Scientist: Which surface of the target does this binder cover? The target is a DUF1349 domain-containing protein from Chitinophaga, and its partner is a 63-residue minibinder.

Target sequence: MKSIYASLLVLAACFSTTVQAAPADDSVHIAGMPSAGYWLNKPALSVAYGNSLSITATKGTDFFHYGGGDFKATNAPILLFQPDADFTVTAKVKVGFNDTYDGGAIFVYADSTHYIKFLFEKSHYGYLSVCSGVTNTFTDDATNAVSSTNEVLMRLSKRGNFYGMFYSLDAGKSWTAARMVNFNPGGKIKLGFSSQSPLGAECESIFSDIKYKPTGFKDNKNGE

Starting binder: RSNFNVNELDPEGKMLKAVVDLKRALMDNGVSPDEAKAIVREAAKAGDLEETRRATAALERMQ

This is the structural model for those sequences.
Amino acid sequence: MKSIYASLLVLAACFSTTVQAAPADDSVHIAGMPSAGYWLNKPALSVAYGNSLSITATKGTDFFHYGGGDFKATNAPILLFQPDADFTVTAKVKVGFNDTYDGGAIFVYADSTHYIKFLFEKSHYGYLSVCSGVTNTFTDDATNAVSSTNEVLMRLSKRGNFYGMFYSLDAGKSWTAARMVNFNPGGKIKLGFSSQSPLGAECESIFSDIKYKPTGFKDNKNGE
Amino acid sequence: RSNFNVNELDPEGKMLKAVVDLKRALMDNGVSPDEAKAIVREAAKAGDLEETRRATAALERMQ
């Protein structure tokens, strides 16, 4: 049992036993999140590990409804959790940018026409950008910051119908409010994580050190 | 085919990438998504980065 082939045989044996014992279960568990997560648009490749998550999105995936024309996409993978009434989620978002519009996002999702996407994205201009989109039928987009690296801390917080989006470009030493909005899609929302690859072959987004608490922000500057 | 510098990841991030790469390699060799999920769960529990990487390399050579 000391060769790499012996290791593969052990893995194969474990896999056979596990498959026979478990019904199909698409739930995903992330340490600290308030519930199990379930996919909207299940990706071909994702892994959760401790309080971290990898999502690989494939070609042509987006979640956006252009307000200036006919383009609409609702096919990006989103891992969705049932949050508490108020909450704050913080994650380190690191994106393997390959192509324009590749990105990773924290989502508030009500339905395909009502959602918030707090996105770290490679822009059309080639910049790595912290962006926020609020969709009430059509997406209302903003570019909030430019990053010199493929990593940013992102925080999304809910207090009633009031949502705050905050980011740090300096590993949490300072925080900036990207956007604060009143968003009331009818009461039922879920909290999620997403990756997108609108033009390229694939985009992997890693959400690490995910921290969740069942309270909304009190500080409009840092979201605590 | 991720565009990350793995050396910049902390130990937990390195292990996450290793099990992601293992899952991709298993599925590329015809292992179902559910079966690959179960194998990856066991690899993650073991937490052996180098054994996970060696298993992935062997699977990639079998293609």
């Amino acid at each position: 049992m000391k060769s790499i082939y012996a290791s593969l045989l052990v893995l194969a044996a474990c896999f056979s036993t596990t498959v026979q014992a478990a019904p199909a279960d698409d739930s995903v568990h992330i340490a600290g999140m308030p519930s199990a997560g379930y996919w909207l648009n299940k990706p071909a490749l994702s892994v959760a590990y401790g309080n971290s998550l990898s999502i690989t999105a494939t070609k042509g995936t987006d979640f956006f409804h252009y307000g200036g024309g006919d383009f609409k996409a609702t096919n990006a993978p989103i891992l969705l959790f049932q949050p508490d009434a108020d909450f704050t989620v913080t994650a380190k978002v690191k994106v393997g940018f390959n192509d324009t519009y590749d990105g990773g996002a924290i989502f508030v999702y009500a339905d395909s026409t009502h959602y918030i996407k707090f996105l770290f994205e490679k822009s059309h201009y080639g910049y790595l950008s912290v962006c926020s989109g609020v969709t009430n039928t059509f997406t209302d987009d903003a570019t909030n910051a430019v990053s010199s690296t493929n990593e940013v801390l992102m925080r999304l917080s809910k207090r009633g119908n009031f949502y705050g989006m905050f980011y740090s470009l300096d590993a949490g030493k300072s925080w900036t409010a990207a956007r604060m909005v009143n968003f009331n899609p009818g009461g039922k929302i879920k909290l999620g994580f997403s990756s997108q690859s609108p033009l390229g072959a694939e985009c992997e987004s890693i959400f690490s050190d995910i921290k969740y608490k069942p309270t909304g922000f009190k500080d409009n500057k840092n979201g605590e | 085919r991720s565009n990350f510098n793995v050396n910049e990841l902390d130990p937990e991030g390195k292990m996450l990438k290793a099990v992601v790469d293992l899952k991709r390699a298993l599925m590329d060799n015809g292992v179902s998504p559910d079966e690959a999920k179960a194998i990856v769960r066991e690899a993650a529990k073991a937490g052996d980065l180098e054994e996970t990487r060696r298993a992935t390399a062997a699977l990639e050579r079998m293609q």

Colleague: Mainly a face of beta strands, where hydrophobic side chains lie beside charged ones. The binder covers it with its opening loop, first helix and part of its second helix. Every structure and binding outcome here is a computer prediction, with nothing measured.

Scientist: In the model, does E12N+E35P+E42H tighten or loosen the complex?

Colleague: It loosens the modelled complex. In helix 1, N12 keeps the packing on target Y49 and removes a negative charge near target D209. In helix 2, H42 gains target F15 and T17. Both look helpful, so the cost may come from proline disturbing helix 2, though that edit isn't isolated.

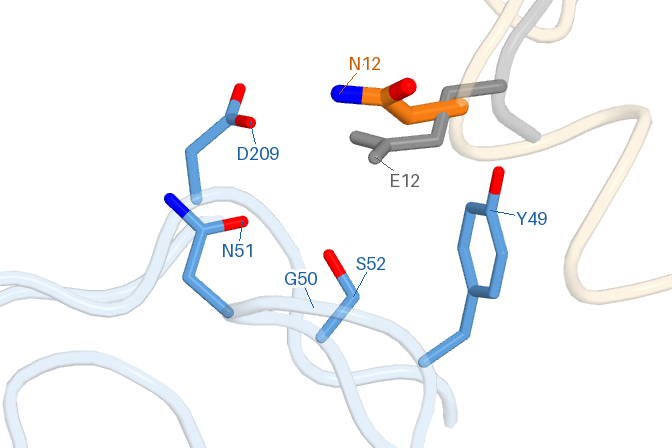
E12N near target Y49, N51, S52 and D209, with the old side chain gray, the new one orange and target residues blue. Dashes in these pictures mark polar contacts in a single prediction; the description keeps to bonds found in a majority of the models.

Scientist: Is N3K+E8D+K23E likely to make the binder stickier?

Colleague: No, likely far less sticky, with no reliable bound arrangement. In the parent sequence, binder E8 forms a salt bridge with target K94, while binder K23 lies across target L45 and V47 and hydrogen-bonds to the S46 backbone. Shortening one and reversing the other's charge may undo those links.

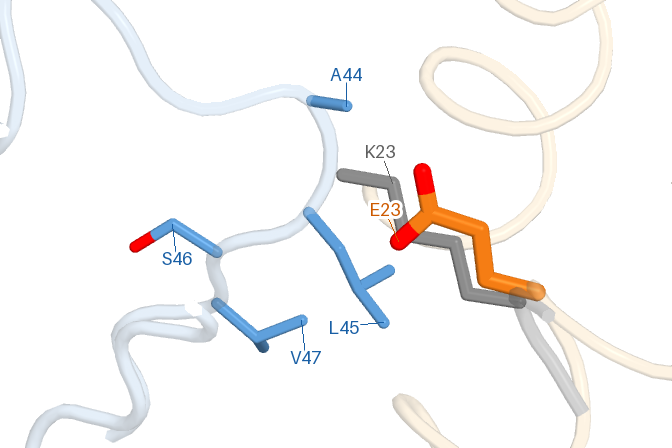
K23E beside target L45, S46 and V47.

Scientist: Can N3K+M27Y+D28E out-bind the parent sequence?

Colleague: Yes, it is predicted to, and it becomes the parent sequence. In the opening loop, K3 trades a hydrogen bond to the target F97 backbone for contact with target N98. In helix 1, Y27 rests on target L45, whereas methionine only grazes target A44, and E28 makes no lasting contact. Covering that leucine may help.

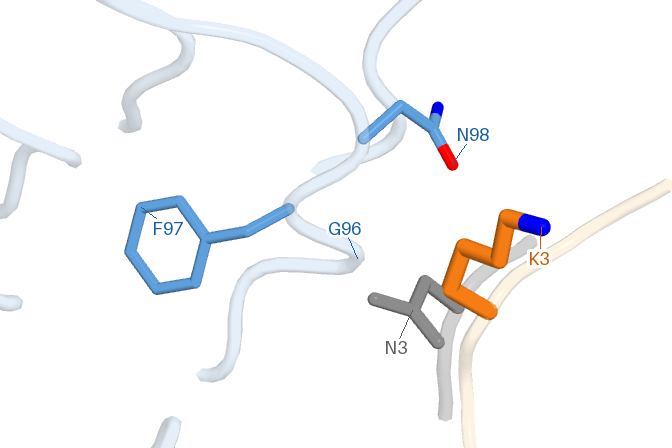
N3K beside target G96, F97 and N98.

Scientist: Does K3R+D10T+L26Y tighten or loosen the complex?

Colleague: It loosens the predicted complex greatly, leaving the binder's placement uncertain. Binder D10 sits near the like-charged target D209, L26 has no steady partner, and position 3 stays positive, so the old contacts don't explain the loss.

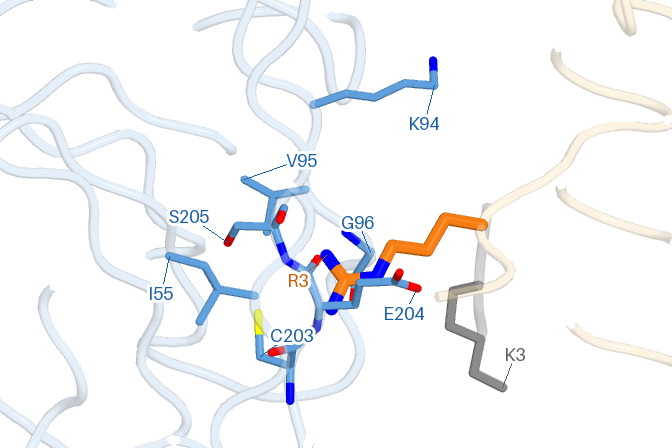
K3R overlaid on the parent sequence's pose, near target K94, G96 and E204.

Scientist: Is Y27M+G47L likely to be stickier?

Colleague: No, likely much less sticky, and the model cannot place it confidently. The binder gives up the ring lying on target L45, along with a loop glycine at the edge of target Y49. Glycine allows turns that leucine resists, so the loop may be strained.

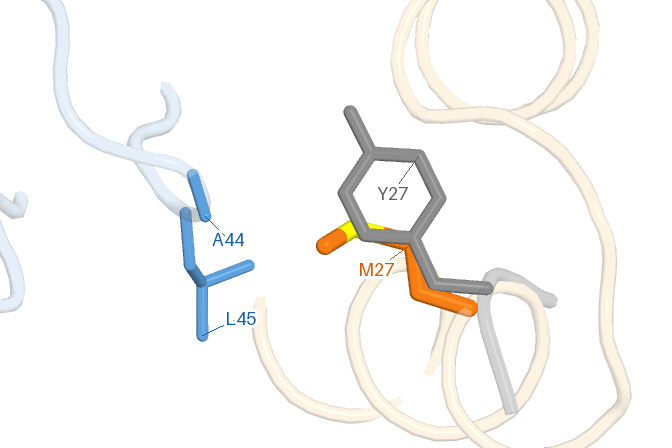
Y27M beside target A44 and L45.

Scientist: Can K17H+R24K+I39L out-bind the parent sequence?

Colleague: No, it is predicted to fall far short, without a dependable pose. Binder K17 and R24 normally pair with target E204 and E202, and binder I39 touches target V19. Histidine is short and mostly neutral, and lysine offers fewer hydrogen bonds than arginine, so both salt bridges may suffer.

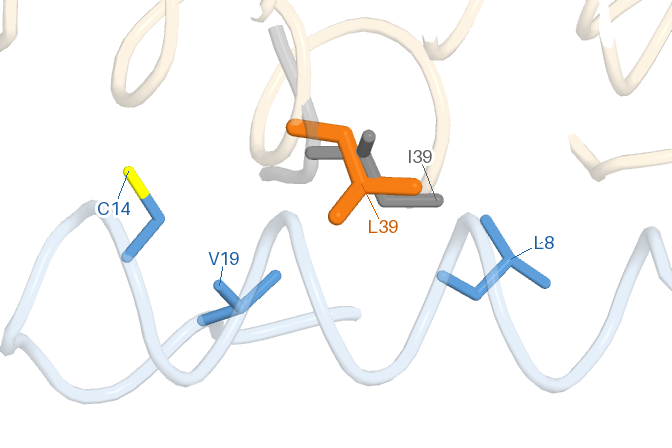
I39L near target L8, C14 and V19.

Scientist: What does E42H+A44Y+A55L do to the modelled complex?

Colleague: It loosens it sharply, and no clear docking emerges. Binder A44, in helix 2, sits against target Y49, where another tyrosine may not fit. Binder E42 and A55 lack steady target contacts, though replacing them could affect the fold.

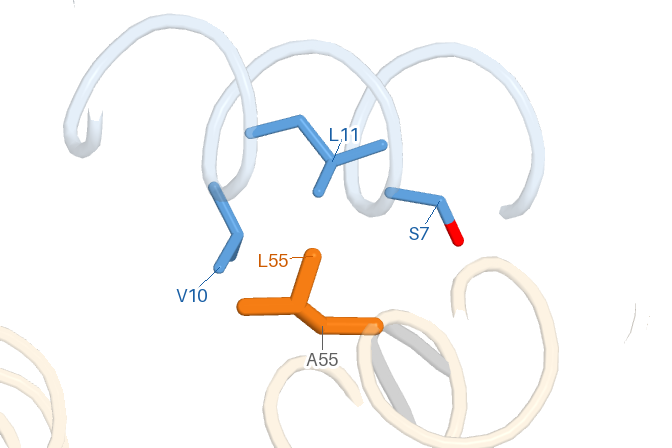
A55L overlaid on the parent sequence's pose, near target S7, V10 and L11.

Scientist: Is F4I+K17R likely to make the binder stickier?

Colleague: Yes, likely stickier, and both edits carry forward. I4 occupies the same patch as phenylalanine, formed by target K94, V95, G96, E204 and I206. R17 keeps the salt bridge to target E204, and binder V40 regains contact with target V47. The smaller, branched isoleucine may fit more comfortably, but the edits come together.

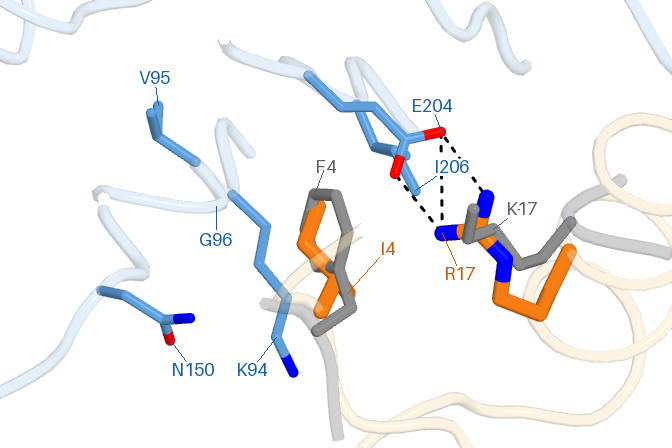
F4I and K17R near target K94, V95, G96, E204 and I206.

Scientist: Can K3N+V20Y+E51Q out-bind the parent sequence?

Colleague: No, the prediction is roughly a tie, so the parent sequence stays. N3 hydrogen-bonds to target F97 and N98. Y20 keeps target L45 and V47 while adding a hydrogen bond to T56, and position 51, in helix 3, moves from target S3 to C14 and F15. Binder V40 loses target V47, which might offset the gains.

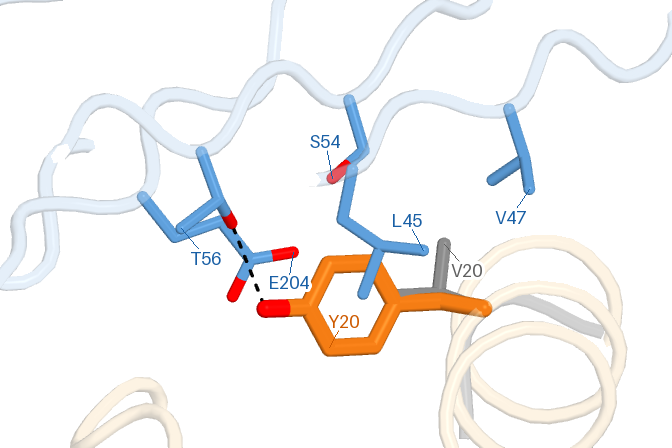
V20Y among target L45, V47, T56 and E204.

Scientist: Does E12R+K23R+A58G tighten or loosen the complex?

Colleague: It loosens the computed complex. R12 hydrogen-bonds to target N51 but gives up glutamate's contacts with target Y49 and S52, while R23 preserves lysine's contacts. That lost packing could matter, as could flexible glycine destabilizing helix 3.

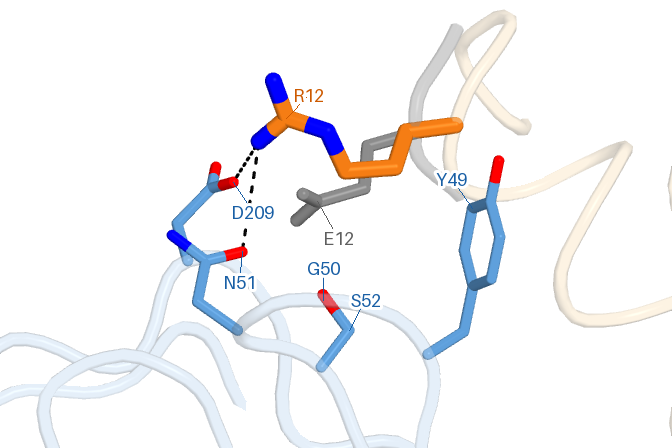
E12R near target Y49, N51, S52 and D209.

Scientist: Is K3N+R17K likely to be stickier?

Colleague: Yes, likely stickier, and this is the new parent sequence. N3 exchanges packing on target N98 for the hydrogen bond to the F97 backbone, which may steady the binder's loop. K17 keeps the salt bridge and also lies against target E204. Both are starting residues, a reminder that not every edit in an improved variant need be helpful.

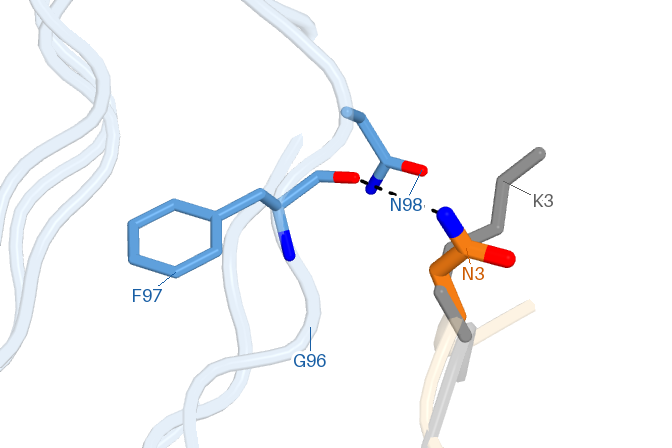
K3N beside target G96, F97 and N98.

Scientist: Can K17A+D34T+R41I out-bind the parent sequence?

Colleague: No, it falls far short in the model, which finds no convincing placement. Alanine cannot replace the salt bridge from binder K17 to target E204. That seems the likeliest cause, since D34 and R41, in helix 2, only skim the target.

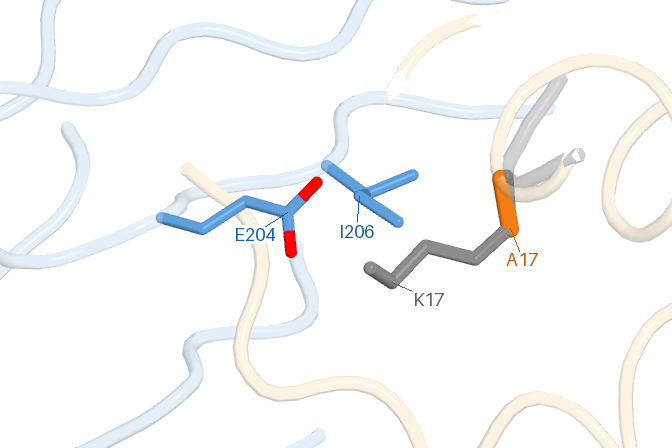
K17A overlaid on the parent sequence's pose, beside target E204 and I206.

Scientist: Does N3Y+N29Q+A55V tighten or loosen the complex?

Colleague: It loosens the predicted complex severely, and the pose becomes unreliable. Tyrosine probably cannot reproduce binder N3's bond to the target F97 backbone. Binder A55 now lies against target C14 and F15, where valine adds bulk and suits a helix less well. Binder N29 only brushes target K2.

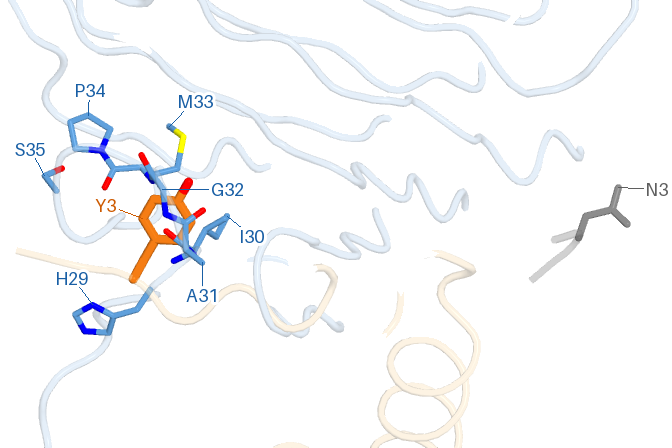
N3Y overlaid on the parent sequence's pose, near target H29 through S35.

Scientist: Is V20F+Y27W likely to make the binder stickier?

Colleague: No, likely far less sticky, with no settled binding mode. Both helix 1 positions already meet target L45, and binder V20 also meets target V47. Enlarging both may crowd that strand. Tyrosine at 20 is tolerated in an earlier variant, so a ring there isn't a sufficient explanation.

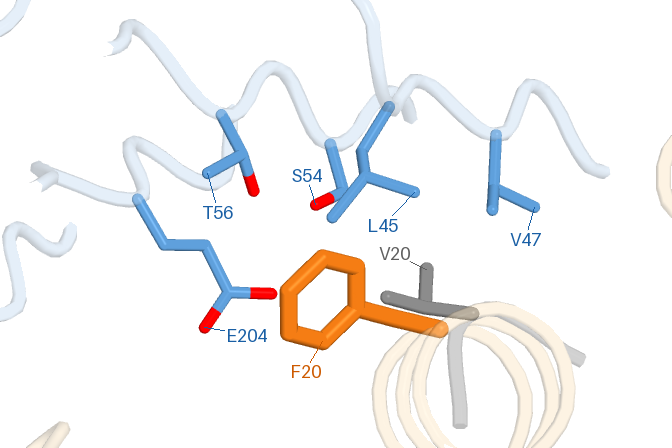
V20F among target L45, V47, T56 and E204.

Scientist: Can L9K+N29D out-bind the parent sequence?

Colleague: No, it is expected to fall far short, and its position is unresolved. Binder L9, in the opening loop, leans on target K94, so lysine there could replace nonpolar packing with charge repulsion. Binder N29 is peripheral, but its edit can't be cleared.

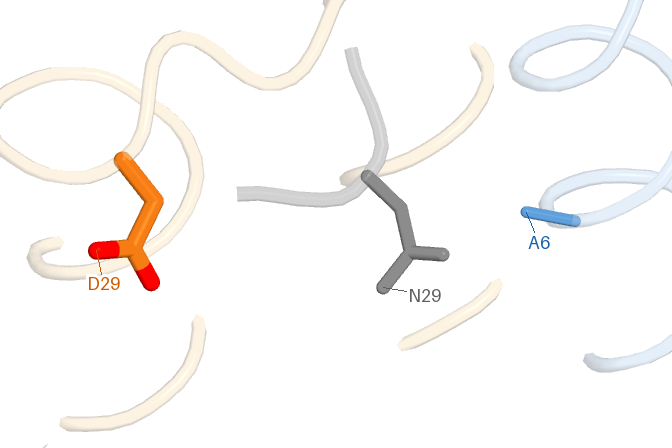
N29D overlaid on the parent sequence's pose, near target A6.

Scientist: Does A44G+E51A tighten or loosen the complex?

Colleague: Neither; the modelled binding is about unchanged, and the parent sequence stays. G44 loses most of alanine's contact with target Y49, while A51 settles against target C14, which glutamate hardly reaches. A loss and a gain may cancel.

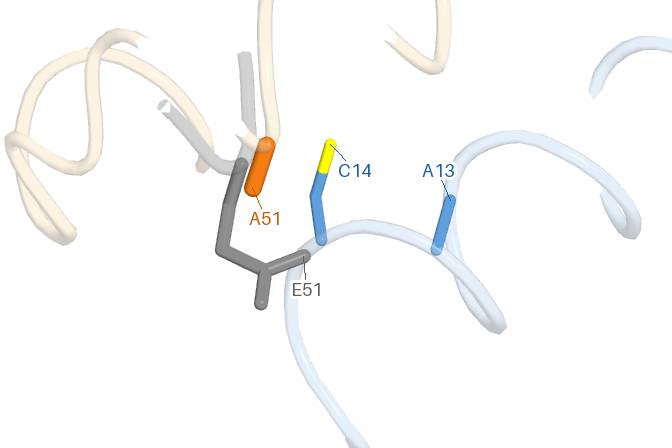
E51A beside target A13 and C14.

Scientist: Is V19L+Y27L+E51A likely to be stickier?

Colleague: Yes, likely stickier, and these edits carry forward. In helix 1, L19 spans target V47 and Y49, where valine reaches only V47. A51 again meets target C14, while L27 retains only a light touch on target L45. Broader hydrophobic coverage and leucine's preference for helices may outweigh the lost ring.

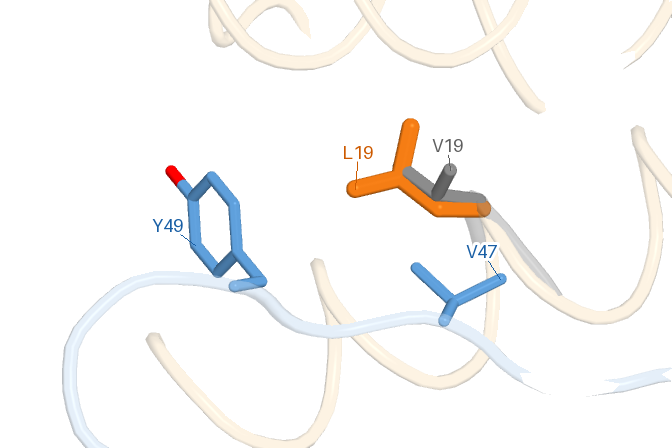
V19L beside target V47 and Y49.

Scientist: Can V20K+K37F+Q63E out-bind the parent sequence?

Colleague: No, it is predicted to fall far short. K20 gains a salt bridge to target E204 but leaves target V47. F37 loses lysine's hydrogen bonds to the target backbone at D25 and S27, and binder position 63 remains marginal. The new ion pair apparently cannot repay the lost packing and hydrogen bonds.

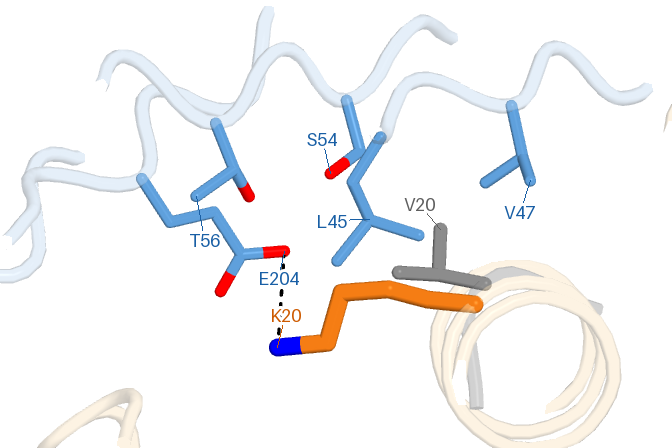
V20K among target L45, V47, T56 and E204.

Scientist: Which design comes out best overall?

Colleague: The one carrying F4I+V19L+M27L+D28E+E51A relative to the start. Its predicted binding is far better, and its interface is modelled with confidence.

Final binder: RSNINVNELDPEGKMLKALVDLKRALLENGVSPDEAKAIVREAAKAGDLEATRRATAALERMQ

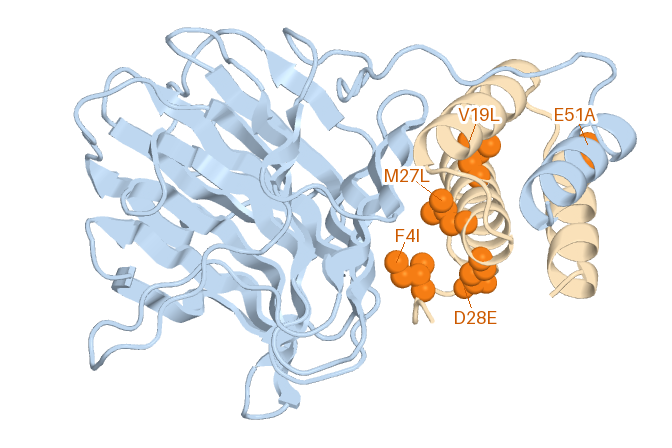
The final complex, with the target pale blue, the binder pale orange and side chains that differ from the start as orange spheres.

Scientist: So what does this target want from a binder?

Colleague: The predictions favor an aliphatic face on helix 1, with binder L16, L19 and V20 covering target L45, V47 and Y49, and a small A44 alongside. In the opening loop, they favor hydrophobic I4 and L9 near target K94, and N3 bonding to the target backbone. Helix 3 adds nonpolar contacts with the target's N-terminal segment, including binder A51 against target C14.

Around that core, they favor complementary charges: binder E8, K17 and R24 opposite target K94, E204 and E202, with binder K23 and K37 donating hydrogen bonds to the target backbone. They disfavor variants that remove those partners, put lysine at binder 9 or 20, add bulk at 44 or 55, or place proline within a helix. Because the edits come in groups, each preference for a single position remains an inference.